Replacements in a nanobody designed against a Rhodobacterales antitoxin-like protein

The target was an antitoxin Xre/MbcA/ParS-like toxin-binding domain-containing protein from Rhodobacterales, possibly represented by a single domain. The site comprised a largely nonpolar helical surface and an arginine-rich stretch near the N-terminus.

Target sequence: MDYRRCFAKRWRDFVCGNFRSPAHVAYVFDVDPKTAQNWWEGTNAPQGWVIARAISNEEIGPALIRHLGGQA

Starting nanobody (VHH): EVQLVESGGRLVRTGGSLRLSCAASGFTDGDFVAGWFRQAPGKEREVVAAILIDHGQTTHASFVKGRFTISRDNAKNTVYLQMNSLKPEDTAVYYCAAFELSSDSGGYFPLYWGQGTQVTVSS

Modelled complex:
């Protein structure tokens, strides 16, 4: 897949690799289940506030920054 | 164009301190995550610390707990990494990076890298 949705796939890889399920994602980020499912399937990228919340989380923040900076 | 320039890396003795600077330019309006990464020879690049520029929230890797502190001076568009209690295993090239949260490229958030600054910690 060579198009404009590269970050949606990077975000999918992050959540699939660091969470146990879409339900776990929905709980941690306090988003509705459909939003979490879309992230899990790689169809949507998160908005900036989601990234900010993730950075602020002591357990998730380092993992996210590692993911964004490491495997590009 | 966004540019990041690191400085301050040098040779220091074990137990010493050093402050790295990352001067940023070319940013548009928006919120950014800025951070420090490091890469030792033969090892993967690893995150050291990050800061949410607009809010000042920080995160640090566990291996630097209590030793390194990221900070910023928004008036100078500069991010700092204060490194204390340095150890030989901290020897690496340190890279500044920034991630723009307000990119409108369909959810694509470009990551910008500096060229790195060498930190060497001697026994």
């Amino acid at each position: 897949m060579d198009y404009r949705r590269c970050f949606a796939k990077r975000w999918r890889d992050f959540v699939c690799g660091n969470f146990r399920s879409p339900a776990h994602v929905a709980y941690v980020f306090d988003v509705d289940p459909k939003t979490a499912q879309n992230w899990w399937e790689g169809t949507n990228a998160p908005q900036g506030w989601v990234i900010a919340r993730a950075i602020s989380n002591e357990e998730i923040g380092p993992a996210l920054i590692r993911h964004l900076g490491g495997q590009a | 164009e966004v540019q990041l320039v690191e400085s301050g890396g040098r040779l220091v003795r074990t137990g010493g301190s050093l402050r790295l600077s990352c001067a940023a330019s070319g940013f548009t309006d928006g919120d950014f995550v800025a951070g420090w990464f490091r890469q030792a020879p033969g090892k993967e690049r690893e995150v050291v610390a990050a800061i949410l520029i607009d809010h000042g929230q920080t995160t640090h890797a566990s291996f630097v707990k209590g030793r390194f502190t990221i900070s910023r001076d928004n008036a100078k568009n500069t991010v700092y990494l204060q490194m204390n209690s340095l150890k030989p295993e901290d020897t690496a090239v340190y890279y500044c990076a920034a991630f723009e949260l307000s990119s409108d490229s369909g959810g694509y958030f470009p990551l910008y890298w500096g060229q790195g600054t060498q930190v060497t910690v001697s026994s």

Every structure and binding outcome was computed, and none came from measurement. Numbering is sequential along each chain and follows no antibody scheme. Target residues are labelled as such, and all others belong to the binder.

Initially, Val33 in CDR1 lay against target Ile55, while Ala50, Leu52 and Thr59 in CDR2 met target Ile65, Ala52 and Gly61, respectively. In CDR3, Phe99, Leu101 and Phe109 together covered target Phe7, Ile51 and Leu68. Framework residues Phe37, Val47 and Trp113 lay over target Ile65, Arg66 and Gly69. Each candidate was made from, and compared with, the best design so far, termed the working design.

1. Serine in place of Asp54, with proline in place of Ser102, seemed favorable to predicted binding. Position 54 made no stable target contact in either form, whereas Pro102 rested on target Phe7, which the serine had not engaged. A nonpolar ring against an aromatic side chain plausibly helped, although the replacements were not tested separately. Both were carried forward.

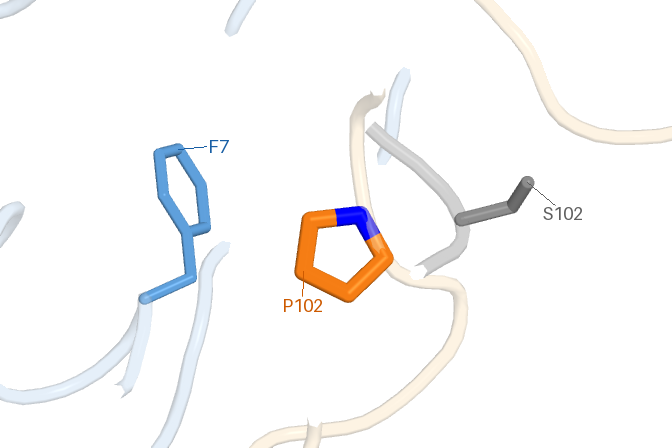
Proline in place of Ser102 beside target Phe7, with the old side chain gray, the new one orange and target residues blue. Here and below, any dashes link polar atoms that lie close in one sampled model; the text goes by what most predictions agree on, which may be fewer bonds.

2. Engineered into the working design, phenylalanine in place of Val33 and leucine in place of Pro102 loosened predicted binding. The original residues had touched target Ile55 and Phe7, respectively, and the candidate could not be placed reliably on the target. Either larger side chain might have crowded its partner. Neither was kept.

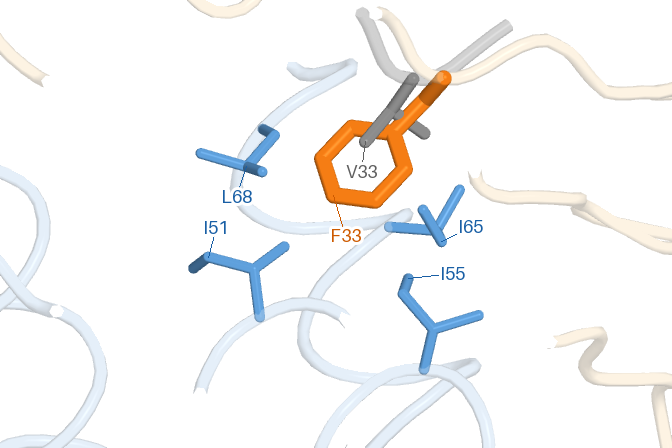
Phenylalanine in place of Val33, with target Ile51, Ile55, Ile65 and Leu68.

3. Introduced into this binder, methionine in place of Leu101 was an essentially neutral change for modelled binding. Methionine kept leucine's contact with target Ile51 and also reached target Phe7. The position apparently accepted either hydrophobic side chain, with no evident benefit from the added contact. Leu101 stayed.

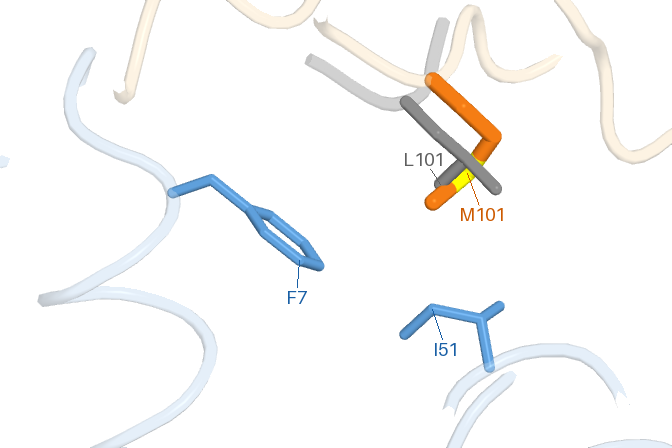
Methionine in place of Leu101, with target Phe7 and Ile51.

4. With isoleucine in place of Ala50 and proline in place of Phe109, predicted binding deteriorated sharply relative to the working design. Ala50 had adjoined target Ile65, while Phe109 had contacted target Phe7 and Leu68 and formed a backbone hydrogen bond with target Arg5. No dependable complex emerged, perhaps because isoleucine needed more room or proline distorted CDR3. The pair was discarded.

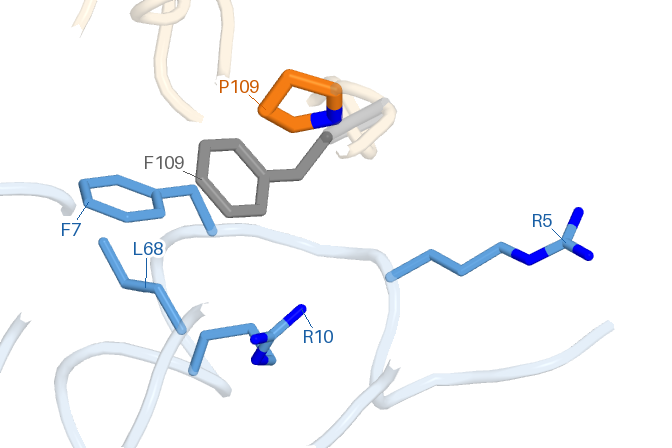
Proline in place of Phe109, with target Arg5, Phe7, Arg10 and Leu68.

5. The candidate with tyrosine in place of Phe99 and histidine in place of Ser105 showed a loss in predicted affinity. Tyr99 retained target Leu68 and added target Phe7 and Arg10, while His105 lost serine's glancing contacts with target Asn44 and Ala45. The binder shifted, separating Phe37 from target Ile65 and Phe109 from target Phe7 and Leu68. These losses may have outweighed the local gains, and neither replacement was retained.

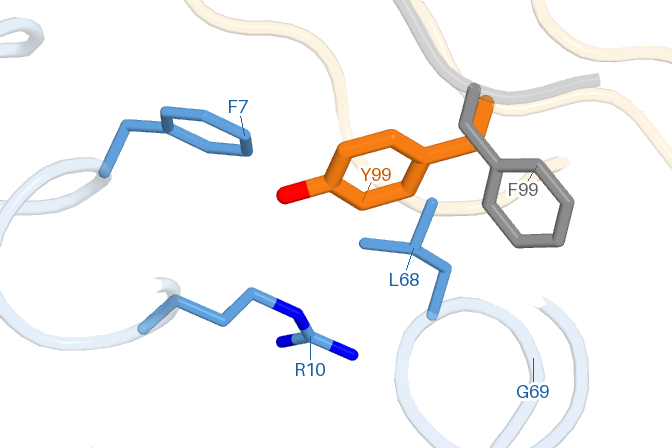
Tyrosine in place of Phe99, with target Phe7, Arg10, Leu68 and Gly69.

6. Leucine in place of Ala50, with glutamate in place of Ser105, seemed strongly unfavorable to predicted binding. The binder's placement became uncertain. Ser105 had only grazed the target, whereas Ala50 had sat directly against target Ile65. Together with candidate 4, this suggested little room at position 50, although neither candidate isolated it. The working design stood.

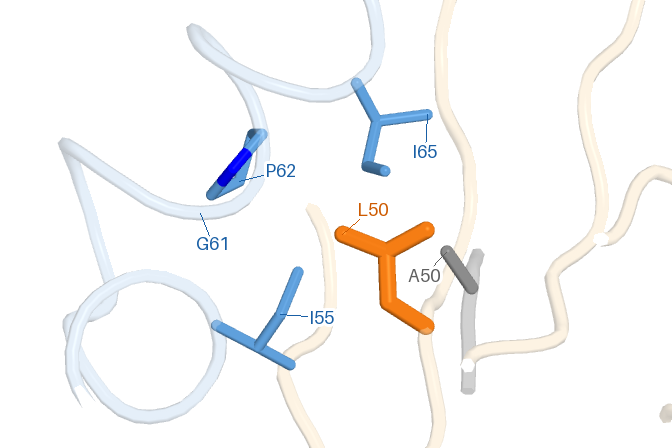
Leucine in place of Ala50, with target Ile55, Gly61, Pro62 and Ile65.

7. Built into the working design, isoleucine in place of Val33 and leucine in place of Phe109 tightened predicted binding greatly. Ile33, one carbon larger than valine, reached target Ile51 and Ile65 as well as target Ile55. Leu109 kept target Phe7 and Leu68 but gave up the backbone bond to target Arg5. Nearby, Gly107 gained a backbone hydrogen bond with target Phe7, and Tyr108 met target Cys6. Fuller aliphatic packing and a resettled CDR3 could each have contributed. Both replacements were adopted.

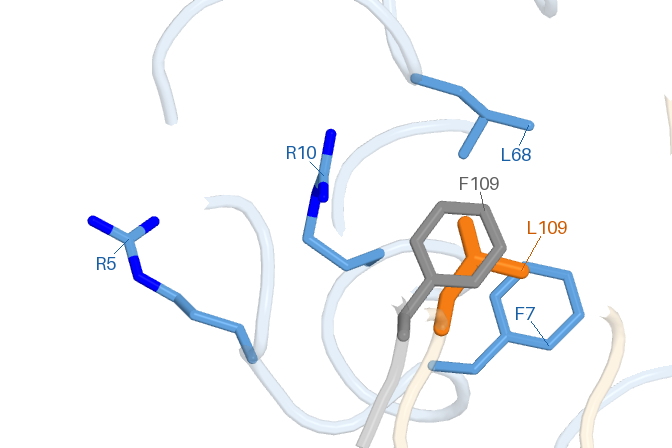
Leucine in place of Phe109, with target Arg5, Phe7, Arg10 and Leu68.

8. Introduced together, proline in place of Ser105 and tyrosine in place of Pro110 were an improvement for modelled binding. Position 105 remained peripheral, now brushing only target Ala8. Tyr110 lay against target Arg4, whereas Pro110 had lacked a steady partner. Aromatic rings pair well with arginine, and Pro105 may have stiffened the loop, so either could have helped. Both were carried forward.

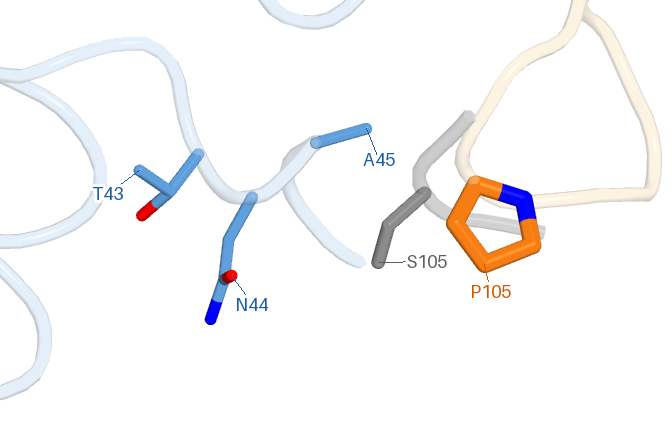
Proline in place of Ser105, with target Thr43, Asn44 and Ala45.

9. With leucine in place of Gln57 and valine in place of Phe99, predicted binding deteriorated. Leu57 kept target Ala52 but lost target Ser56. Phe99 had spanned target Ile65, Leu68 and Gly69, whereas valine scarcely reached target Leu68, probably leaving this patch underfilled. Ile33 and His55 also lost contacts, although Leu109 and Trp113 gained some. The candidate was set aside.

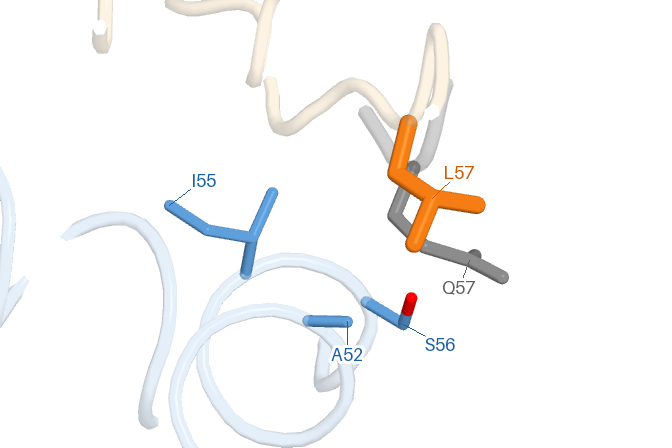
Leucine in place of Gln57, with target Ala52, Ile55 and Ser56.

10. The candidate with serine in place of Gln57 and glycine in place of Pro105 showed no appreciable change in predicted affinity. Ser57 still touched target Ala52 and exchanged packing against target Ser56 for a hydrogen bond. Gly105 grazed target Ala45 instead of target Ala8. Both positions appeared tolerant of these small residues, but the working design was unchanged.

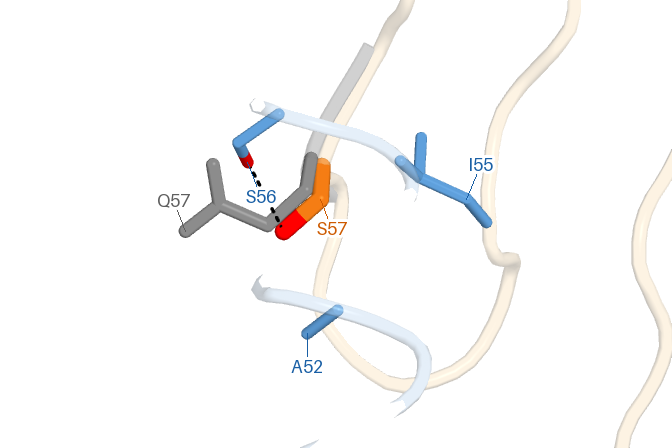
Serine in place of Gln57, with target Ala52, Ile55 and Ser56.

11. Proline in place of Gly107 seemed highly unfavorable to predicted binding. The backbone hydrogen bond with target Phe7 survived, but Gln57, Phe99 and Leu111 lost target Ser56, Ile65 and Gly69, respectively. Glycine permits backbone conformations that proline cannot adopt, so a local constraint may have spread across the interface. Gly107 was retained.

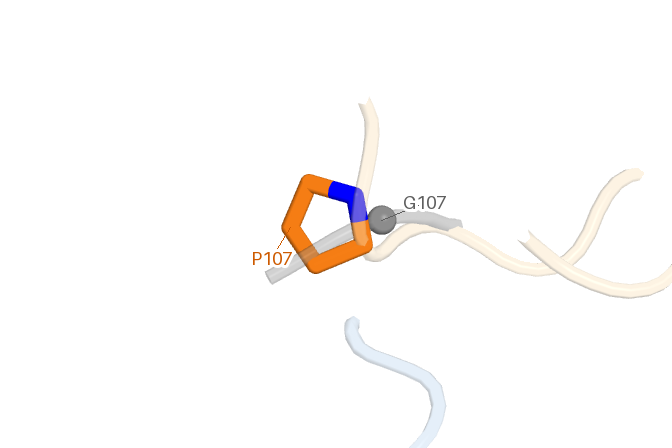
Proline in place of Gly107, with no target residue near enough to be drawn.

12. Engineered into the working design, isoleucine in place of Thr59 and glutamate in place of Phe99 loosened predicted binding severely. No reliable binding arrangement was found. Thr59 had touched target Ile55, Gly61 and Pro62 and hydrogen-bonded to the backbone of target Ile55. Isoleucine lacked its hydroxyl, while glutamate brought charge to the nonpolar patch around target Leu68. Either could have been responsible, and both were dropped.

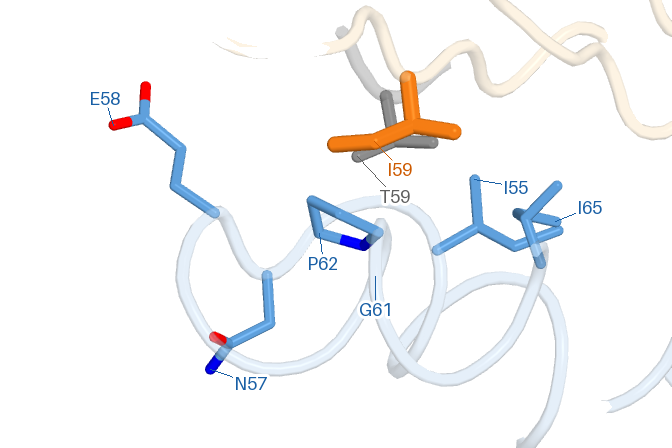
Isoleucine in place of Thr59, with target Ile55, Gly61, Pro62 and neighboring residues.

13. Introduced into this binder, tyrosine in place of Leu52 was an improvement for predicted binding. Leucine had contacted target Ile51 and Ala52, and tyrosine extended this to target Gly48 and Ile55. Its flat ring probably suited the shallow surface left by the target's glycine and alanine. Although Ile33 lost touch with target Ile65, Tyr52 entered the working design.

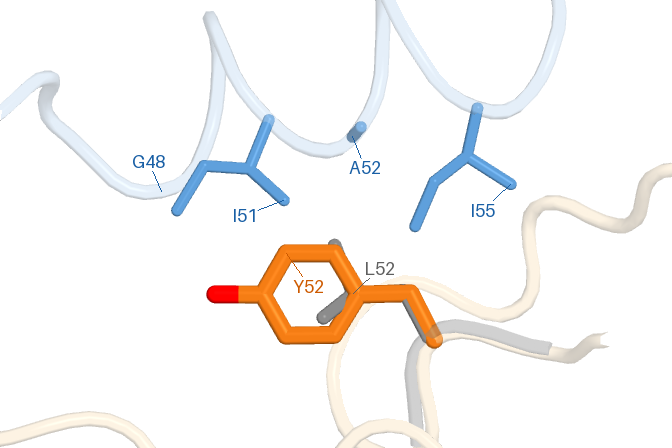
Tyrosine in place of Leu52, with target Gly48, Ile51, Ala52 and Ile55.

14. With glycine in place of Pro102 and arginine in place of Tyr108, modelled binding deteriorated greatly. Gly102 no longer engaged target Phe7. Tyr108 had lain along target Arg4, Arg5 and Cys6, whereas arginine put a like charge near target Arg4. The Thr59 hydrogen bond and contacts from Leu109 and Leu111 also disappeared, though Trp113 reached target Gly69. Lost packing and repulsion were both plausible causes, and the pair was rejected.

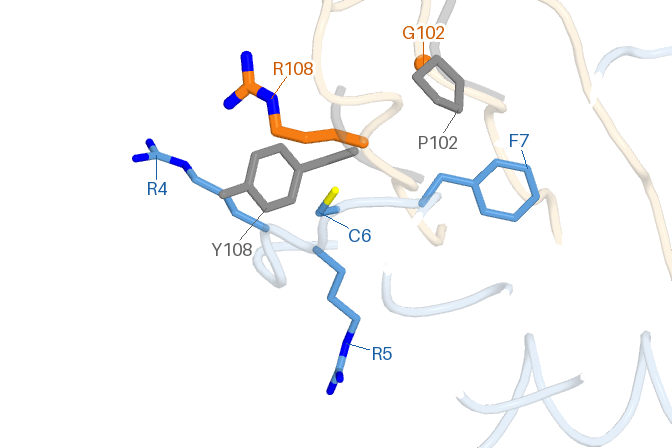
Arginine in place of Tyr108 and glycine in place of Pro102, with target Arg4, Arg5, Cys6 and Phe7.

15. The candidate with serine in place of Ile33 and arginine in place of Thr58 showed a large loss in predicted affinity. It yielded no trustworthy complex. Ile33 had rested on target Ile55, while Thr58 had only skimmed target Ile55 and Ser56. Losing a hydrophobic side chain seemed the likelier cause, but the arginine could not be excluded. Neither was kept.

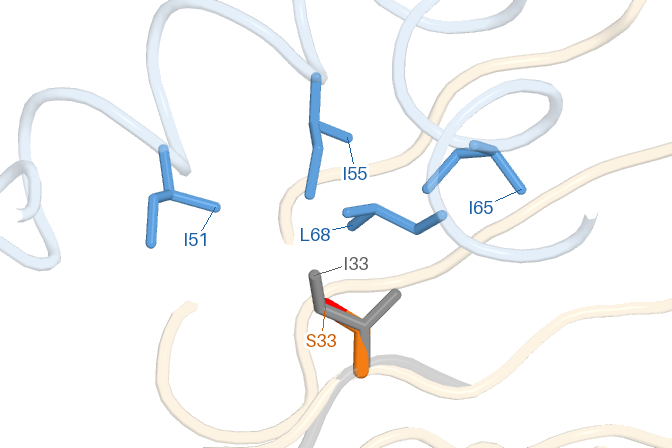
Serine in place of Ile33, with target Ile51, Ile55, Ile65 and Leu68.

16. Aspartate in place of Leu101, with asparagine in place of Gly107, appeared very unfavorable to predicted binding. Asp101 left target Phe7 and Ile51 for a marginal contact with target Gly48, and Asn107 lost the backbone bond to target Phe7. The binder moved, bringing Ser103 onto target Gln47 but costing Phe99 and Tyr108 contacts. Charge at a nonpolar surface or altered loop geometry could have explained this. Both replacements were discarded.

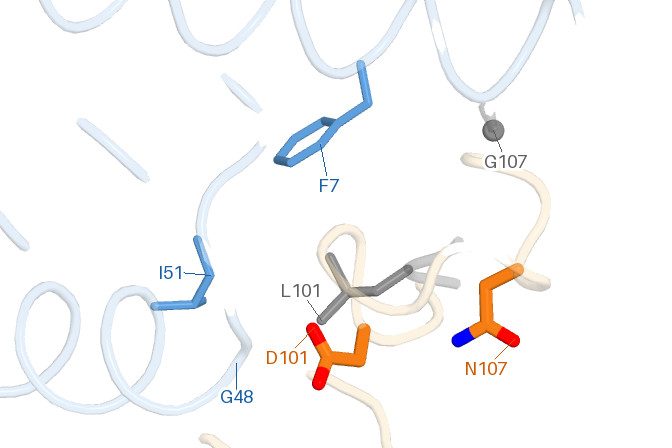
Aspartate in place of Leu101 and asparagine in place of Gly107, with target Phe7, Gly48 and Ile51.

17. Built into the working design, tryptophan in place of Tyr52 greatly loosened predicted binding. It kept target Gly48, Ala52 and Ile55 but lost target Ile51, which both leucine and tyrosine had reached. His55, Gln57 and Leu101 also parted from target Ala52, Ser56 and Phe7, respectively. The broader ring may have disturbed the surrounding fit. Tyr52 stayed.

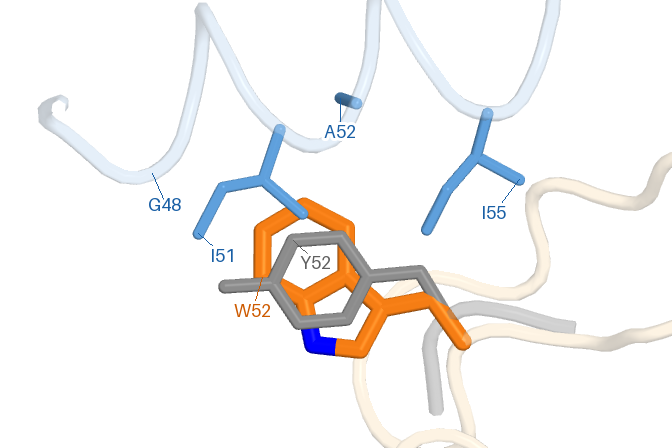
Tryptophan in place of Tyr52, with target Gly48, Ile51, Ala52 and Ile55.

18. Introduced together, lysine in place of Ile33 and glutamine in place of Leu111 were a major setback for modelled binding. The original residues had covered target Ile55 and Gly69, respectively, and the candidate had no well-defined placement. Burying charged or polar groups there would probably have been costly, though their separate effects were unresolved. Neither was adopted.

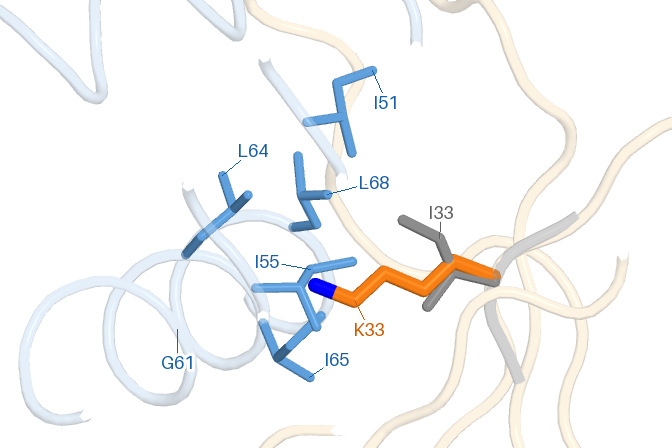
Lysine in place of Ile33, with target Ile51, Ile55, Ile65 and neighboring residues.

19. With glutamine in place of Phe99, predicted binding deteriorated sharply. Without the ring that had covered target Ile65, Leu68 and Gly69, the binder could not be positioned with confidence. This single replacement supported a need for nonpolar bulk at position 99, consistent with the paired tyrosine, valine and glutamate candidates. Phe99 was retained.

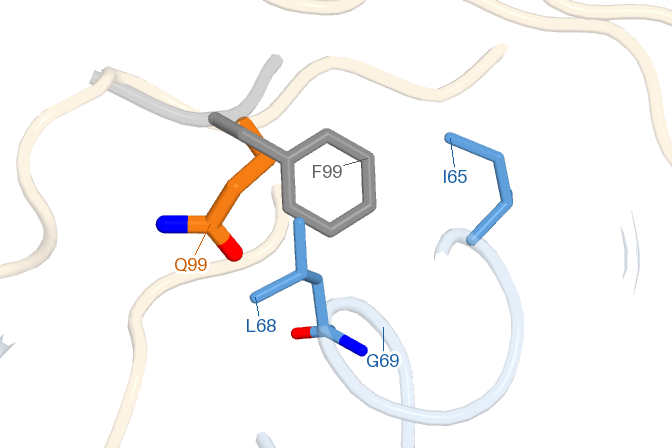
Glutamine in place of Phe99, with target Ile65, Leu68 and Gly69.

The best design overall was candidate 13, which differed from the start by Ile33, Tyr52, Ser54, Pro102, Pro105, Leu109 and Tyr110. Its interface was modelled with confidence, and its predicted binding was far better than that of the starting nanobody.

Final sequence: EVQLVESGGRLVRTGGSLRLSCAASGFTDGDFIAGWFRQAPGKEREVVAAIYISHGQTTHASFVKGRFTISRDNAKNTVYLQMNSLKPEDTAVYYCAAFELPSDPGGYLYLYWGQGTQVTVSS

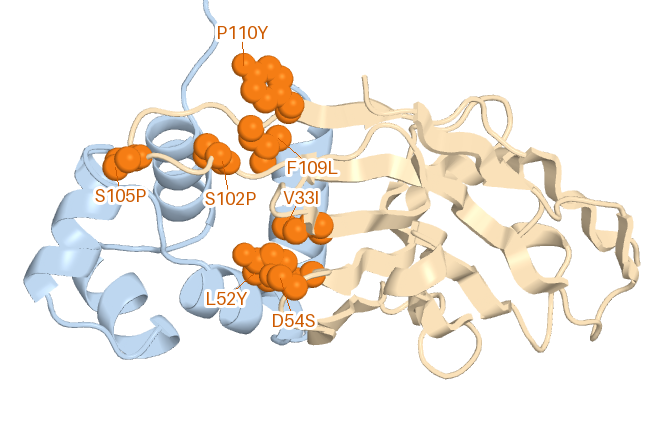
The final complex, with the target pale blue, the binder pale orange and side chains that differ from the start as orange spheres.

Overall, the predictions favored closely fitted hydrophobic side chains against the target's helices. Single replacements gave the clearest evidence, supporting phenylalanine at 99 over target Ile65, Leu68 and Gly69, tyrosine at 52 along target Gly48 to Ile55, and glycine at 107, whose backbone bonded to target Phe7. Leucine or methionine served at 101. Paired replacements further suggested isoleucine at 33, a small residue at 50, a hydrogen-bonding threonine at 59, Pro102 and Leu109 around target Phe7, Leu111 over target Gly69, and tyrosines at 108 and 110 beside target Arg4. Framework Phe37 and Val47 completed the interface but were never varied, while positions 57 and 105 allowed some latitude.

The predictions disfavored tryptophan at 52, glutamine at 99 and proline at 107. With less certainty, because the replacements came in pairs, they also argued against added bulk at 50, phenylalanine at 33, proline at 109, polar or charged residues at 33, 101 and 111, and positive charge facing target Arg4.